Muconolactone delta-isomerase, here from Mycobacteriaceae, is an enzyme in the bacterial breakdown of aromatic compounds, and the chain shown may be only one domain of it. The binder is an antibody Fv, a heavy-chain variable domain paired with a light-chain one. Each chain is numbered sequentially from its own first residue, not by an antibody scheme.

The target sequence is: MIVLAKGFMTRPDEPDALEPHLDHEMRVMRELKAEGVVKSAYRRSAGPGFYFILEGPSIDSVRERIDTTLPFVIENLATLEYDAIYEI

The site joins a helix to nearby loops and strands. Along the helix, target L18, L22 and M26 offer greasy surface, while D16, E19 and D23 carry negative charge and R30 positive charge. Beside it lie the loop residues P12 and D13, the strand residue R43, and a loop running from S45 to G49.

The starting binder is: VH: QVQLVQSGAEVKKPGASVKVSCKASGYKFKYYILNWVRQATGQGLEWMGGMVADIDGAGYAQKFQGRVTMTTNTAISTAYMELSSLRSEDTAVYYCVRTGNPFLGYNSGGYKIPWGQGTLVTVSS VL: QSVLTQPPSASGTPGQRVTISCSGSSSNIGNNGVSWYQQLPGTAPKLLIYSNNNRSSGVPDRFSGSKSGTSASLAIGGLQSEDEADYYCAAEDTSSRFGTVFGGGTRLTVL

Folding the sequences together gives this model.
């Protein structure tokens, strides 16, 4: 199953709140990409935010994996909205 | 403390190239946009391009496309800007500037947008 | 040929409030945060305002920024002689990878 995640920054005017977690976030992202959970990641062009293309057995499985491993999500520095998608 | 320290002033002849360095400290160098901005005497600020060490490919302003190359050496936290086929109009102070971090969902630098001290490049025949 | 439009000059007397405008488009100010820089003669620009209305560390509270649509404004209240400088607006721009655009600058004179 393919899942689109739309990421929002919870403190968009405070980028320094993210700095202590940056190396950990990037390490987890590399692990999730190697595992095949994160297929691709995109920086939003217009303002703060990002998109992930994710893959897993279900939307709940993918959400659980992200919500329990990504430091920015764990620390409530980002939130994600998930939508199951398929190719047409 | 975040710092950007640039190489010294240069005098060049038309048609030569110049390579300016910018050594960064106090932040996670490979994840932030490092920009080059120039200012001719009595003129405004002009963005030339930017790159992130951990992302393949720089972004260049169209005016400089084909003449500018931006590179990094992550091991020593240093960025480089090379401008070729120099003309007298390229006489300017060249600054490096750290702005945002695309991996964090920001392209702007937040409250810390450090500038290098500037490097004067003089192109005269 | 700046992408963002600023008045080329502004002036005021000590104690007055002065505003500097900055006009752009949806590819920059309309969808991205605005920064303001102060440049004293012979020095690198210094960040005053980021993300439209946040003051950088050490910047007095008489400096304030705002944004509406594709335009931004810097206000300087209680004008002082040391505020005499060049002021630039800047914003991220989506026309280039990692792009940034600048205003043409405003020279502020304190009379």
């Amino acid at each position: 199953m393919i899942v689109l995640a739309k990421g929002f920054m919870t403190r968009p005017d405070e980028p320094d709140a993210l700095e202590p977690h940056l190396d950990h976030e990037m390490r987890v992202m590399r692990e999730l990409k190697a595992e095949g959970v994160v297929k691709s990641a995109y920086r939003r062009s217009a303002g703060p935010g990002f998109y992930f293309i994710l893959e897993g057995p279900s939307i709940d499985s993918v959400r659980e994996r992200i919500d329990t491993t990504l430091p920015f999500v764990i620390e409530n520095l980002a939130t994600l909205e998930y939508d199951a998608i398929y190719e047409i | 403390q975040v710092q950007l320290v640039q190489s010294g002033a240069e005098v060049k002849k038309p048609g030569a190239s110049v390579k300016v360095s910018c050594k960064a400290s106090g932040y996670k160098f490979k994840y932030y946009i490092l920009n080059w901005v120039r200012q001719a005497t009595g003129q405004g600020l002009e963005w030339m391009g930017g790159m992130v060490a951990d992302i393949d490919g720089a972004g260049y302003a169209q005016k400089f496309q084909g003449r500018v190359t931006m590179t990094t050496n992550t091991a020593i936290s240093t960025a480089y800007m090379e401008l070729s086929s120099l003309r007298s109009e390229d006489t300017a102070v060249y600054y490096c500037v750290r702005t945002g971090n695309p991996f964090l969902g920001y392209n702007s630098g937040g409250y810390k947008i450090p500038w290098g001290q500037g490097t004067l490049v003089t192109v005269s025949s | 040929q700046s992408v963002l439009t600023q008045p080329p000059s502004a002036s005021g007397t000590p104690g007055q409030r002065v505003t500097i405008s900055c006009s752009g488009s949806s590819s920059n100010i309309g969808n991205n945060g605005v920064s303001w820089y102060q440049q004293l003669p012979g020095t690198a620009p210094k960040l005053l305002i980021y993300s439209n209305n946040n003051r950088s560390s050490g910047v007095p509270d008489r400096f304030s920024g705002s944004k509406s649509g594709t335009s931004a404004s810097l206000a300087i209240g209680g004008l002082q002689s040391e505020d005499e400088a060049d002021y630039y607006c800047a914003a991220e721009d989506t026309s280039s990878r990692f792009g940034t655009v600048f205003g043409g600058g405003t020279r502020l004179t304190v009379l």

Both the structures and the verdicts here are computed, not measured: each candidate is ranked by how good its modelled complex looks. Whether any of them really binds is unknown.

At the start, heavy-chain Y106, in the third heavy-chain loop (CDR-H3), packs on target P12, P15, L18 and P48, and its side chain hydrogen-bonds to the backbone of R11 and P12. Light-chain N54, in CDR-L2, has no steady contact. What happens with heavy-chain Y106G + light-chain N54K? The candidate ranks higher and becomes the reference, carrying both mutations. G106 gives up nearly everything, only grazing R43, but K54 packs on D13 and forms a salt bridge with it. Opposite charges probably help there, though the pair can't be separated.

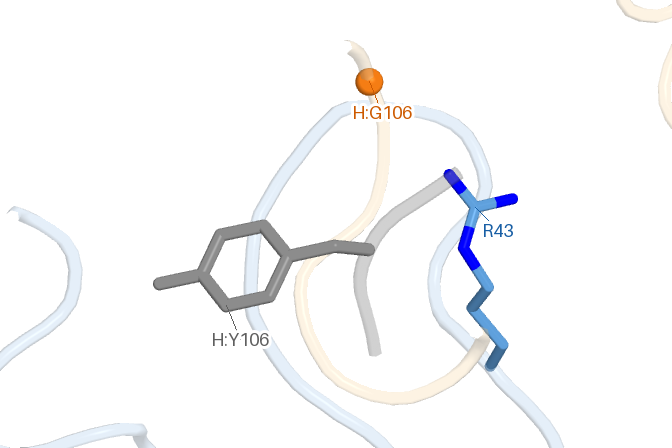
Heavy-chain Y106G near target R43, with the old binder laid onto the new pose; the old side chain is gray, the new one orange and the target blue. In every panel, a dashed line is a polar contact in that particular model; a bond that most other predictions lack is treated as absent in the text.

Now consider heavy-chain D54L + G105E, in CDR-H2 and CDR-H3. Does the interface gain from a greasier 54 and a charged 105? This candidate ranks lower, so the reference stays. D54 had a salt bridge with target R30; L54 packs on M26 instead. E105 packs on P15, where G105 only brushed R43 and G47. A likely cost is the lost charge pairing, since leucine cannot replace it.

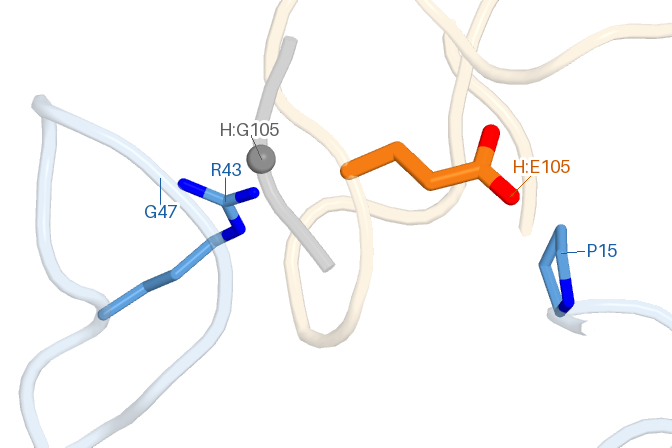
Heavy-chain G105E, with target P15, R43 and G47.

Heavy-chain Y32, in CDR-H1, hydrogen-bonds to target E19 and packs on E19 and L22. Light-chain N32, in CDR-L1, grazes S45 and A46. How does heavy-chain Y32N + light-chain N32L compare? It ranks about level, and the reference is kept. N32 on the heavy chain loses its contacts, and neighbouring K28 loses its salt bridge with D23. Yet L32 on the light chain packs on A46, and heavy-chain L104 and I55 pick up contacts, which may offset the losses.

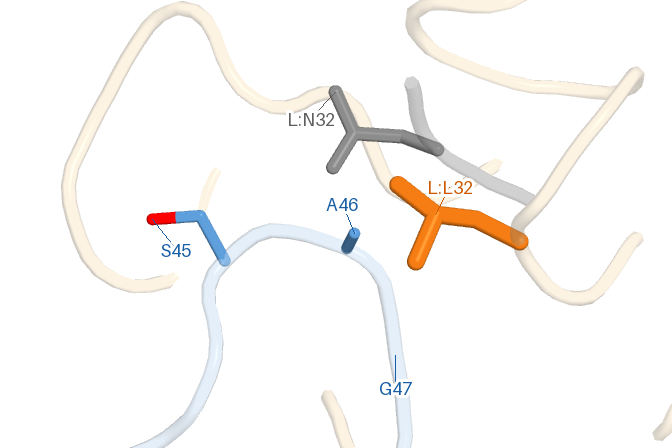
Light-chain N32L, with target S45, A46 and G47.

Would two acids suit the tip of CDR-H3? Heavy-chain P102E + L104E tests this, and it makes little difference to the ranking, so neither mutation is carried forward. E104 still packs on target P15 and L18, as L104 did, and E102 gains a backbone hydrogen bond to R43. Elsewhere, salt bridges from heavy-chain D54 to R30 and light-chain E92 to R43 disappear. The contacts show a trade, but not why it comes out even.

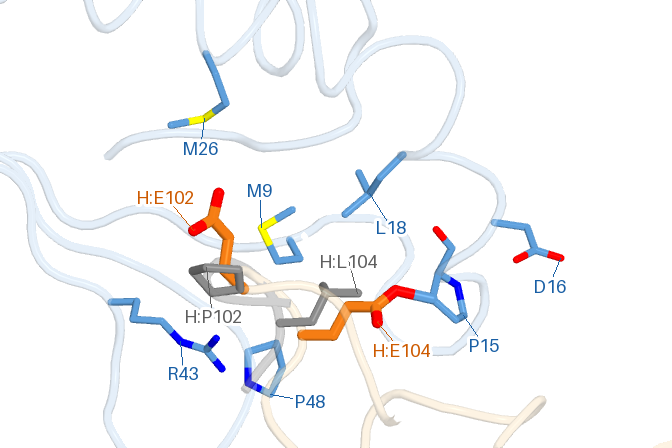
Heavy-chain P102E and L104E, with target M9, P15, D16, L18, M26, R43 and P48.

Next come three mutations at once: heavy-chain Y111P + light-chain N32F + light-chain G33D. Y111, in CDR-H3, hydrogen-bonds to target D16, and G33, in CDR-L1, touches nothing steadily. Where does this land? Far higher, and all three mutations join the reference. P111 swaps the hydrogen bond for packing on D13 and P15, F32 packs on S45, and D33 packs on A46 while its side chain hydrogen-bonds to the backbone of G47. A larger contact area on the light-chain side is a plausible reason, but no single mutation can claim the gain.

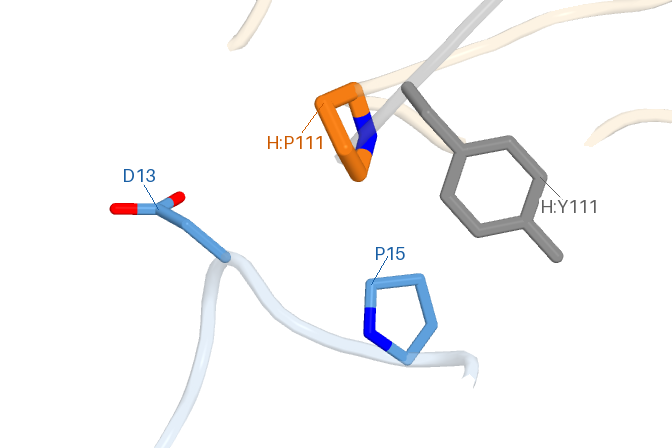
Heavy-chain Y111P, with target D13 and P15 and the old binder laid onto the new pose.

What if polar groups go deeper into CDR-H3 and D33 grows by one carbon? Heavy-chain L104S + N107D + light-chain D33E ranks lower, leaving the reference as it was. S104 keeps a backbone hydrogen bond with target G49 but trades packing on F72 for packing on M9. D107 merely grazes R43, as N107 did. E33 packs on A46 and G47 without the hydrogen bond to G47. Serine's smaller, more polar side chain may fit the greasy patch less well.

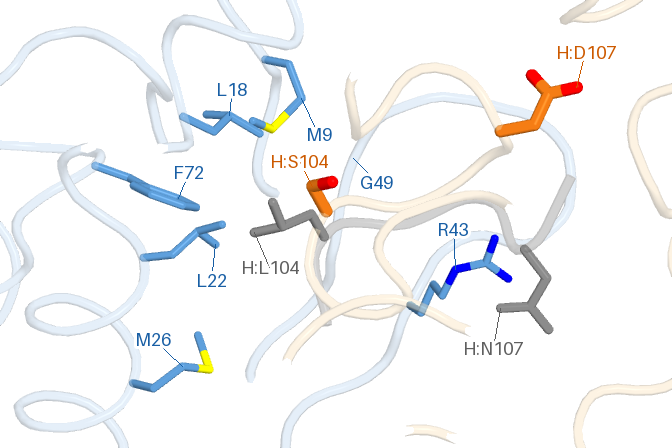
Heavy-chain L104S and N107D, with target M9, L18, L22, M26, R43, G49 and F72.

Heavy-chain P111 now packs on target D13 and P15, while light-chain E92, in CDR-L3, has a salt bridge with R43. Can heavy-chain P111R + light-chain E92D do better? It ranks far lower, and the reference holds. R111's side chain hydrogen-bonds to the backbone of D13 but loses the packing, and D92 only grazes R43, perhaps because aspartate is shorter. The whole pose shifts too, so the blame cannot be divided.

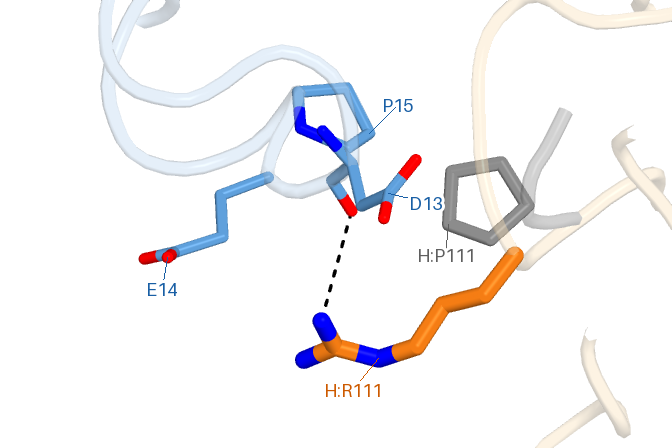
Heavy-chain P111R, with target D13, E14 and P15.

Take heavy-chain Y27K + light-chain N31H, one mutation in the first loop of each chain. Y27 skims target E19, and N31 makes a backbone hydrogen bond to S45. The result? Much lower in the ranking, with no change of reference. K27 has no steady contact, and H31 merely skims S45 and A46. As the pose shifts, heavy-chain K28 also loses its backbone hydrogen bond to E19 and its packing on D23. Losing anchors on both chains probably matters.

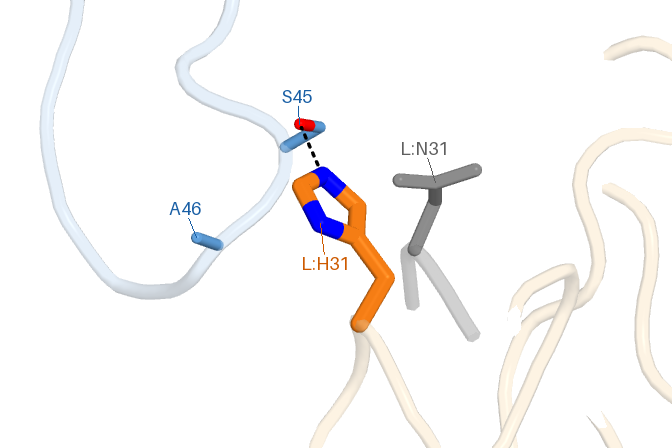
Light-chain N31H, with target S45 and A46.

Heavy-chain Y31 packs on target L22, D23 and M26 and hydrogen-bonds to D23. Light-chain Y50, a framework residue, hydrogen-bonds to D13. Will heavy-chain Y31M + light-chain Y50Q serve as well? This candidate falls far below the reference, which remains. The model gives no pose reliable enough to read contacts from, so the cause stays open. Methionine does lack the hydroxyl that tyrosine can use for hydrogen bonding.

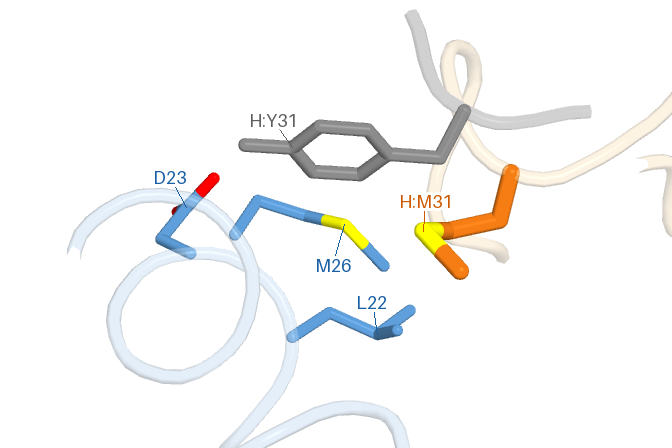
Heavy-chain Y31M, laid onto the earlier design's pose, with target L22, D23 and M26.

In the reference, heavy-chain D54 has no steady contact and P102 barely meets target R43. What do heavy-chain D54E + P102I change? The candidate ranks higher, and both mutations are carried forward. E54 forms a salt bridge with R30, perhaps helped by its longer side chain, and I102 packs on M26. The pose shifts, bringing F103 onto L22, E25 and F72, while L104 loses its contacts with G49 and F72. The two mutations share the credit.

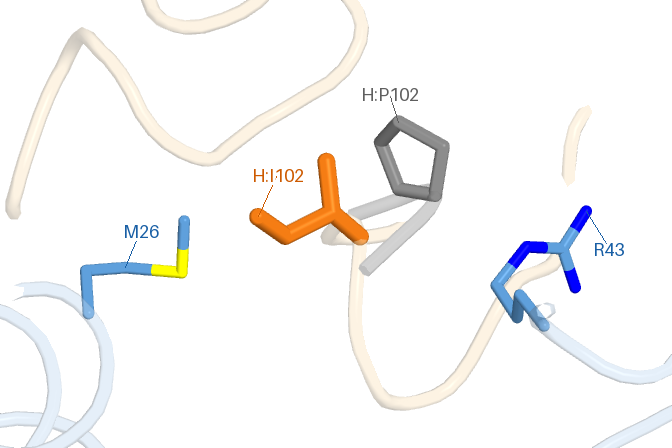
Heavy-chain P102I, with target M26 and R43.

Could Y31 manage without its hydroxyl, and Y50 with a positive charge? Heavy-chain Y31F + light-chain Y50R ranks lower, and the reference stays. F31 keeps the packing on target L22, D23 and M26 but loses the hydrogen bond to D23. R50 gains a salt bridge with D13, yet heavy-chain K112 loses its own with D16. The missing hydroxyl may contribute, though Y50R clouds the answer.

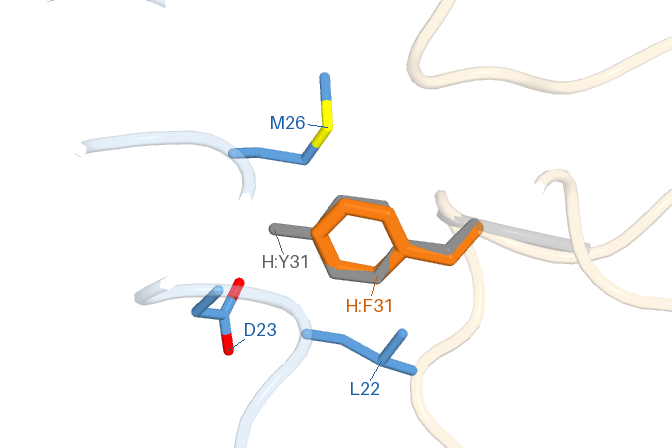
Heavy-chain Y31F, with target L22, D23 and M26.

If D23 is acidic, is a lysine at 31 attractive? Heavy-chain Y31K + K112R drops far down the ranking, so neither is kept. K31 retains the packing and adds a salt bridge with target D23, but it also sits close to R30, whose like charge probably repels it. R112 preserves the salt bridge with D16, while P111 loses its packing on D13.

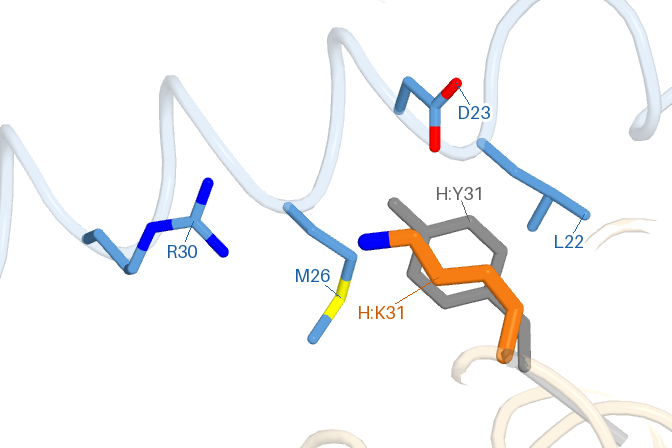
Heavy-chain Y31K, with target L22, D23, M26 and R30.

What about positions away from the target? Heavy-chain I33Q + light-chain S56P ranks about the same as the reference, which is retained. Neither position has a steady contact before or after, and only heavy-chain L104's packing on target P12 is lost. Little direct contact changes, which fits the small effect.

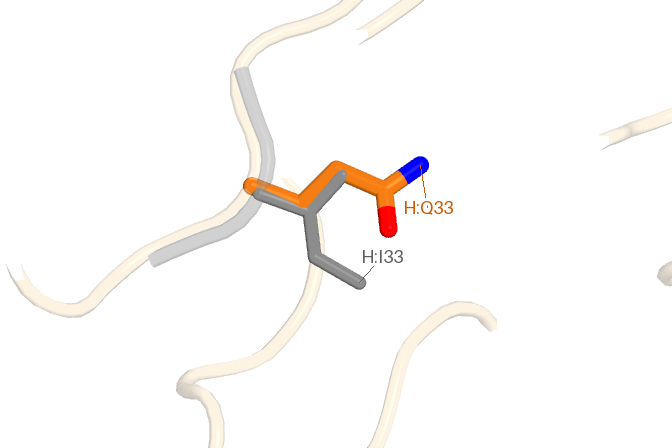
Heavy-chain I33Q, with no target residue close enough to be drawn.

How does heavy-chain Y32F + G105D + P111R fare? Far worse in rank, and nothing is carried forward. F32 lacks the hydroxyl and loses contact with target E19, R111 loses the packing on D13 and P15, and D105 only skims R43, as G105 did. F103 also loses E25 and F72. Swapping compact proline for large, charged arginine is one likely problem among three changes.

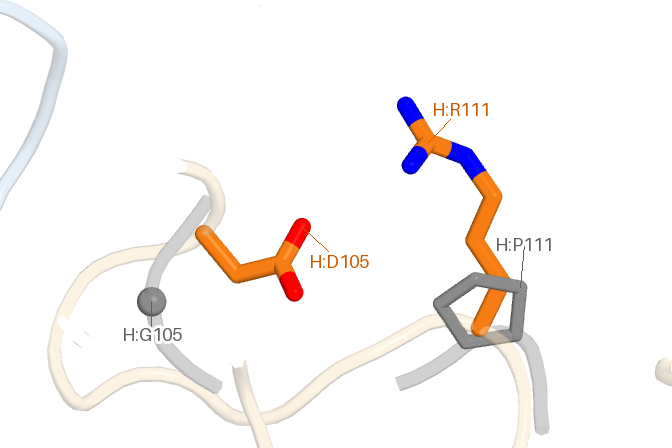
Heavy-chain G105D and P111R, with the old binder laid onto the new pose and no target residue close enough to be drawn.

Does heavy-chain I33Q + A58T + G109T, spread over all three heavy-chain loops, shift the balance? Hardly: it ranks level, and the reference stands. None of the three positions steadily touches the target in either form. Again L104 loses P12, apparently at little predicted cost.

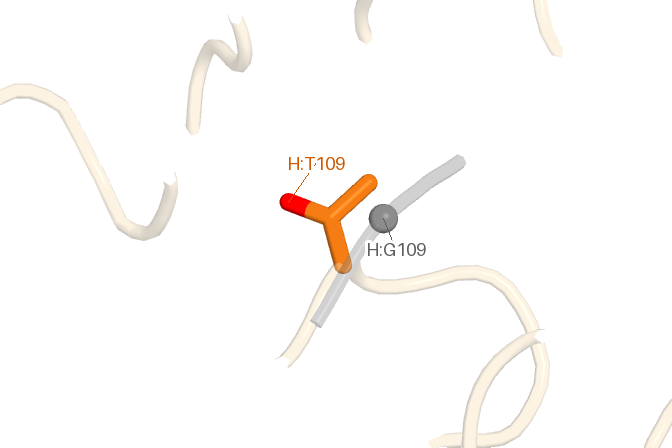
Heavy-chain G109T, with no target residue close enough to be drawn.

And heavy-chain G109T + G110L, two neighbouring glycines in CDR-H3 made bulkier? The ranking barely moves, so the reference is unchanged. Neither residue makes steady contact before or after. K112 loses its salt bridge with target D16, and the contacts don't show why that costs so little.

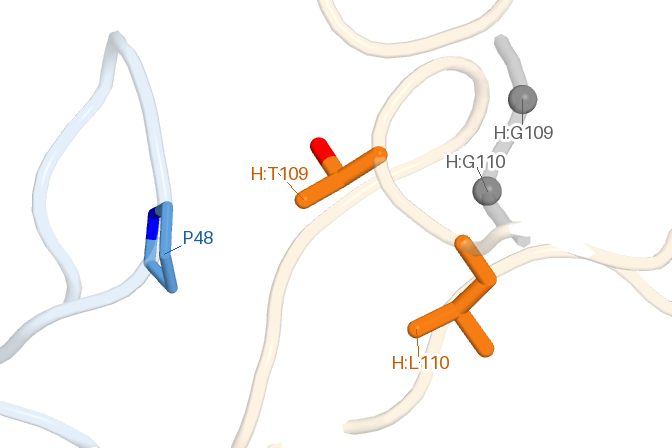
Heavy-chain G109T and G110L near target P48, with the old binder laid onto the new pose.

Finally, heavy-chain K28 has a salt bridge with target D23, and E54 has one with R30. Can aromatic rings take over, in heavy-chain Y27F + K28H + E54Y? The candidate ranks far lower, and the reference survives. H28 gains hydrogen bonds to E19 but loses the D23 salt bridge. Y54 packs on M26 and hydrogen-bonds to R30 without a charge to match it. F27 still grazes E19. Losing two charge pairs is a reasonable explanation.

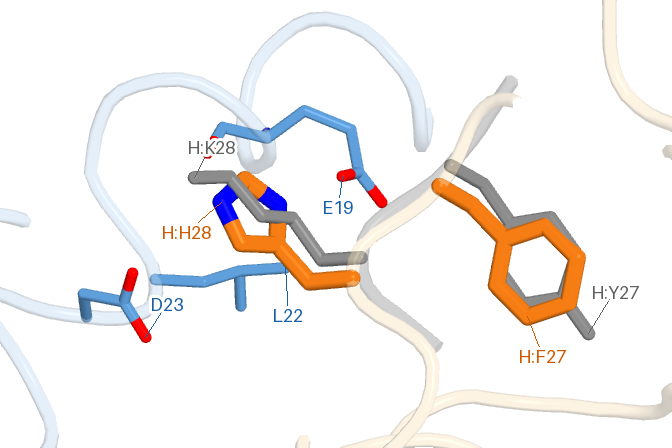
Heavy-chain Y27F and K28H, with target E19, L22 and D23.

The overall best is therefore the candidate that introduced heavy-chain D54E + P102I, on top of heavy-chain Y106G and Y111P and light-chain N54K, N32F and G33D. It ranks far above the start, with a confidently predicted interface.

The final binder is: VH: QVQLVQSGAEVKKPGASVKVSCKASGYKFKYYILNWVRQATGQGLEWMGGMVAEIDGAGYAQKFQGRVTMTTNTAISTAYMELSSLRSEDTAVYYCVRTGNIFLGGNSGGPKIPWGQGTLVTVSS VL: QSVLTQPPSASGTPGQRVTISCSGSSSNIGNFDVSWYQQLPGTAPKLLIYSNNKRSSGVPDRFSGSKSGTSASLAIGGLQSEDEADYYCAAEDTSSRFGTVFGGGTRLTVL

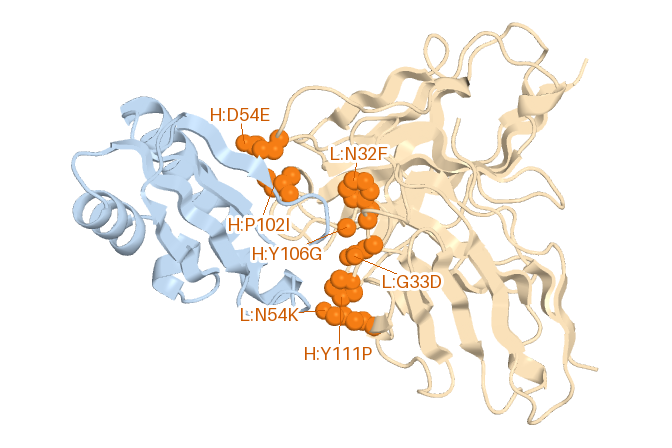
The whole final complex, with the target pale blue, the binder pale orange and the side chains that differ from the start as orange spheres.

What does this target want from a binder, as far as the predictions go? On the heavy chain, they favor tyrosine at 31, which combines packing on L22 and M26 with a hydrogen bond to D23; methionine, phenylalanine and lysine all rank lower, though each arrives with another mutation. They favor an acid at 54 to face R30, and lysine at 28 to face D23. At 102 and 103, isoleucine and phenylalanine cover the greasy helix surface, although 103 is never varied. Proline at 111 suits D13 and P15, and arginine there ranks far lower in both combinations that include it. Leucine at 104 packs well but is not proven essential, since glutamate once ranks level.

On the light chain, lysine at 54 and tyrosine at 50 both engage D13, while phenylalanine at 32 and aspartate at 33 arrive with a large joint gain. The predictions warn against positive charge near R30 and against trading charge pairs for rings or greasy chains. Heavy-chain 33, 58, 109 and 110 and light-chain 56 touch nothing steadily and tolerate the changes tried, so they offer little leverage. Most mutations were tested together, so these are leanings, not rules.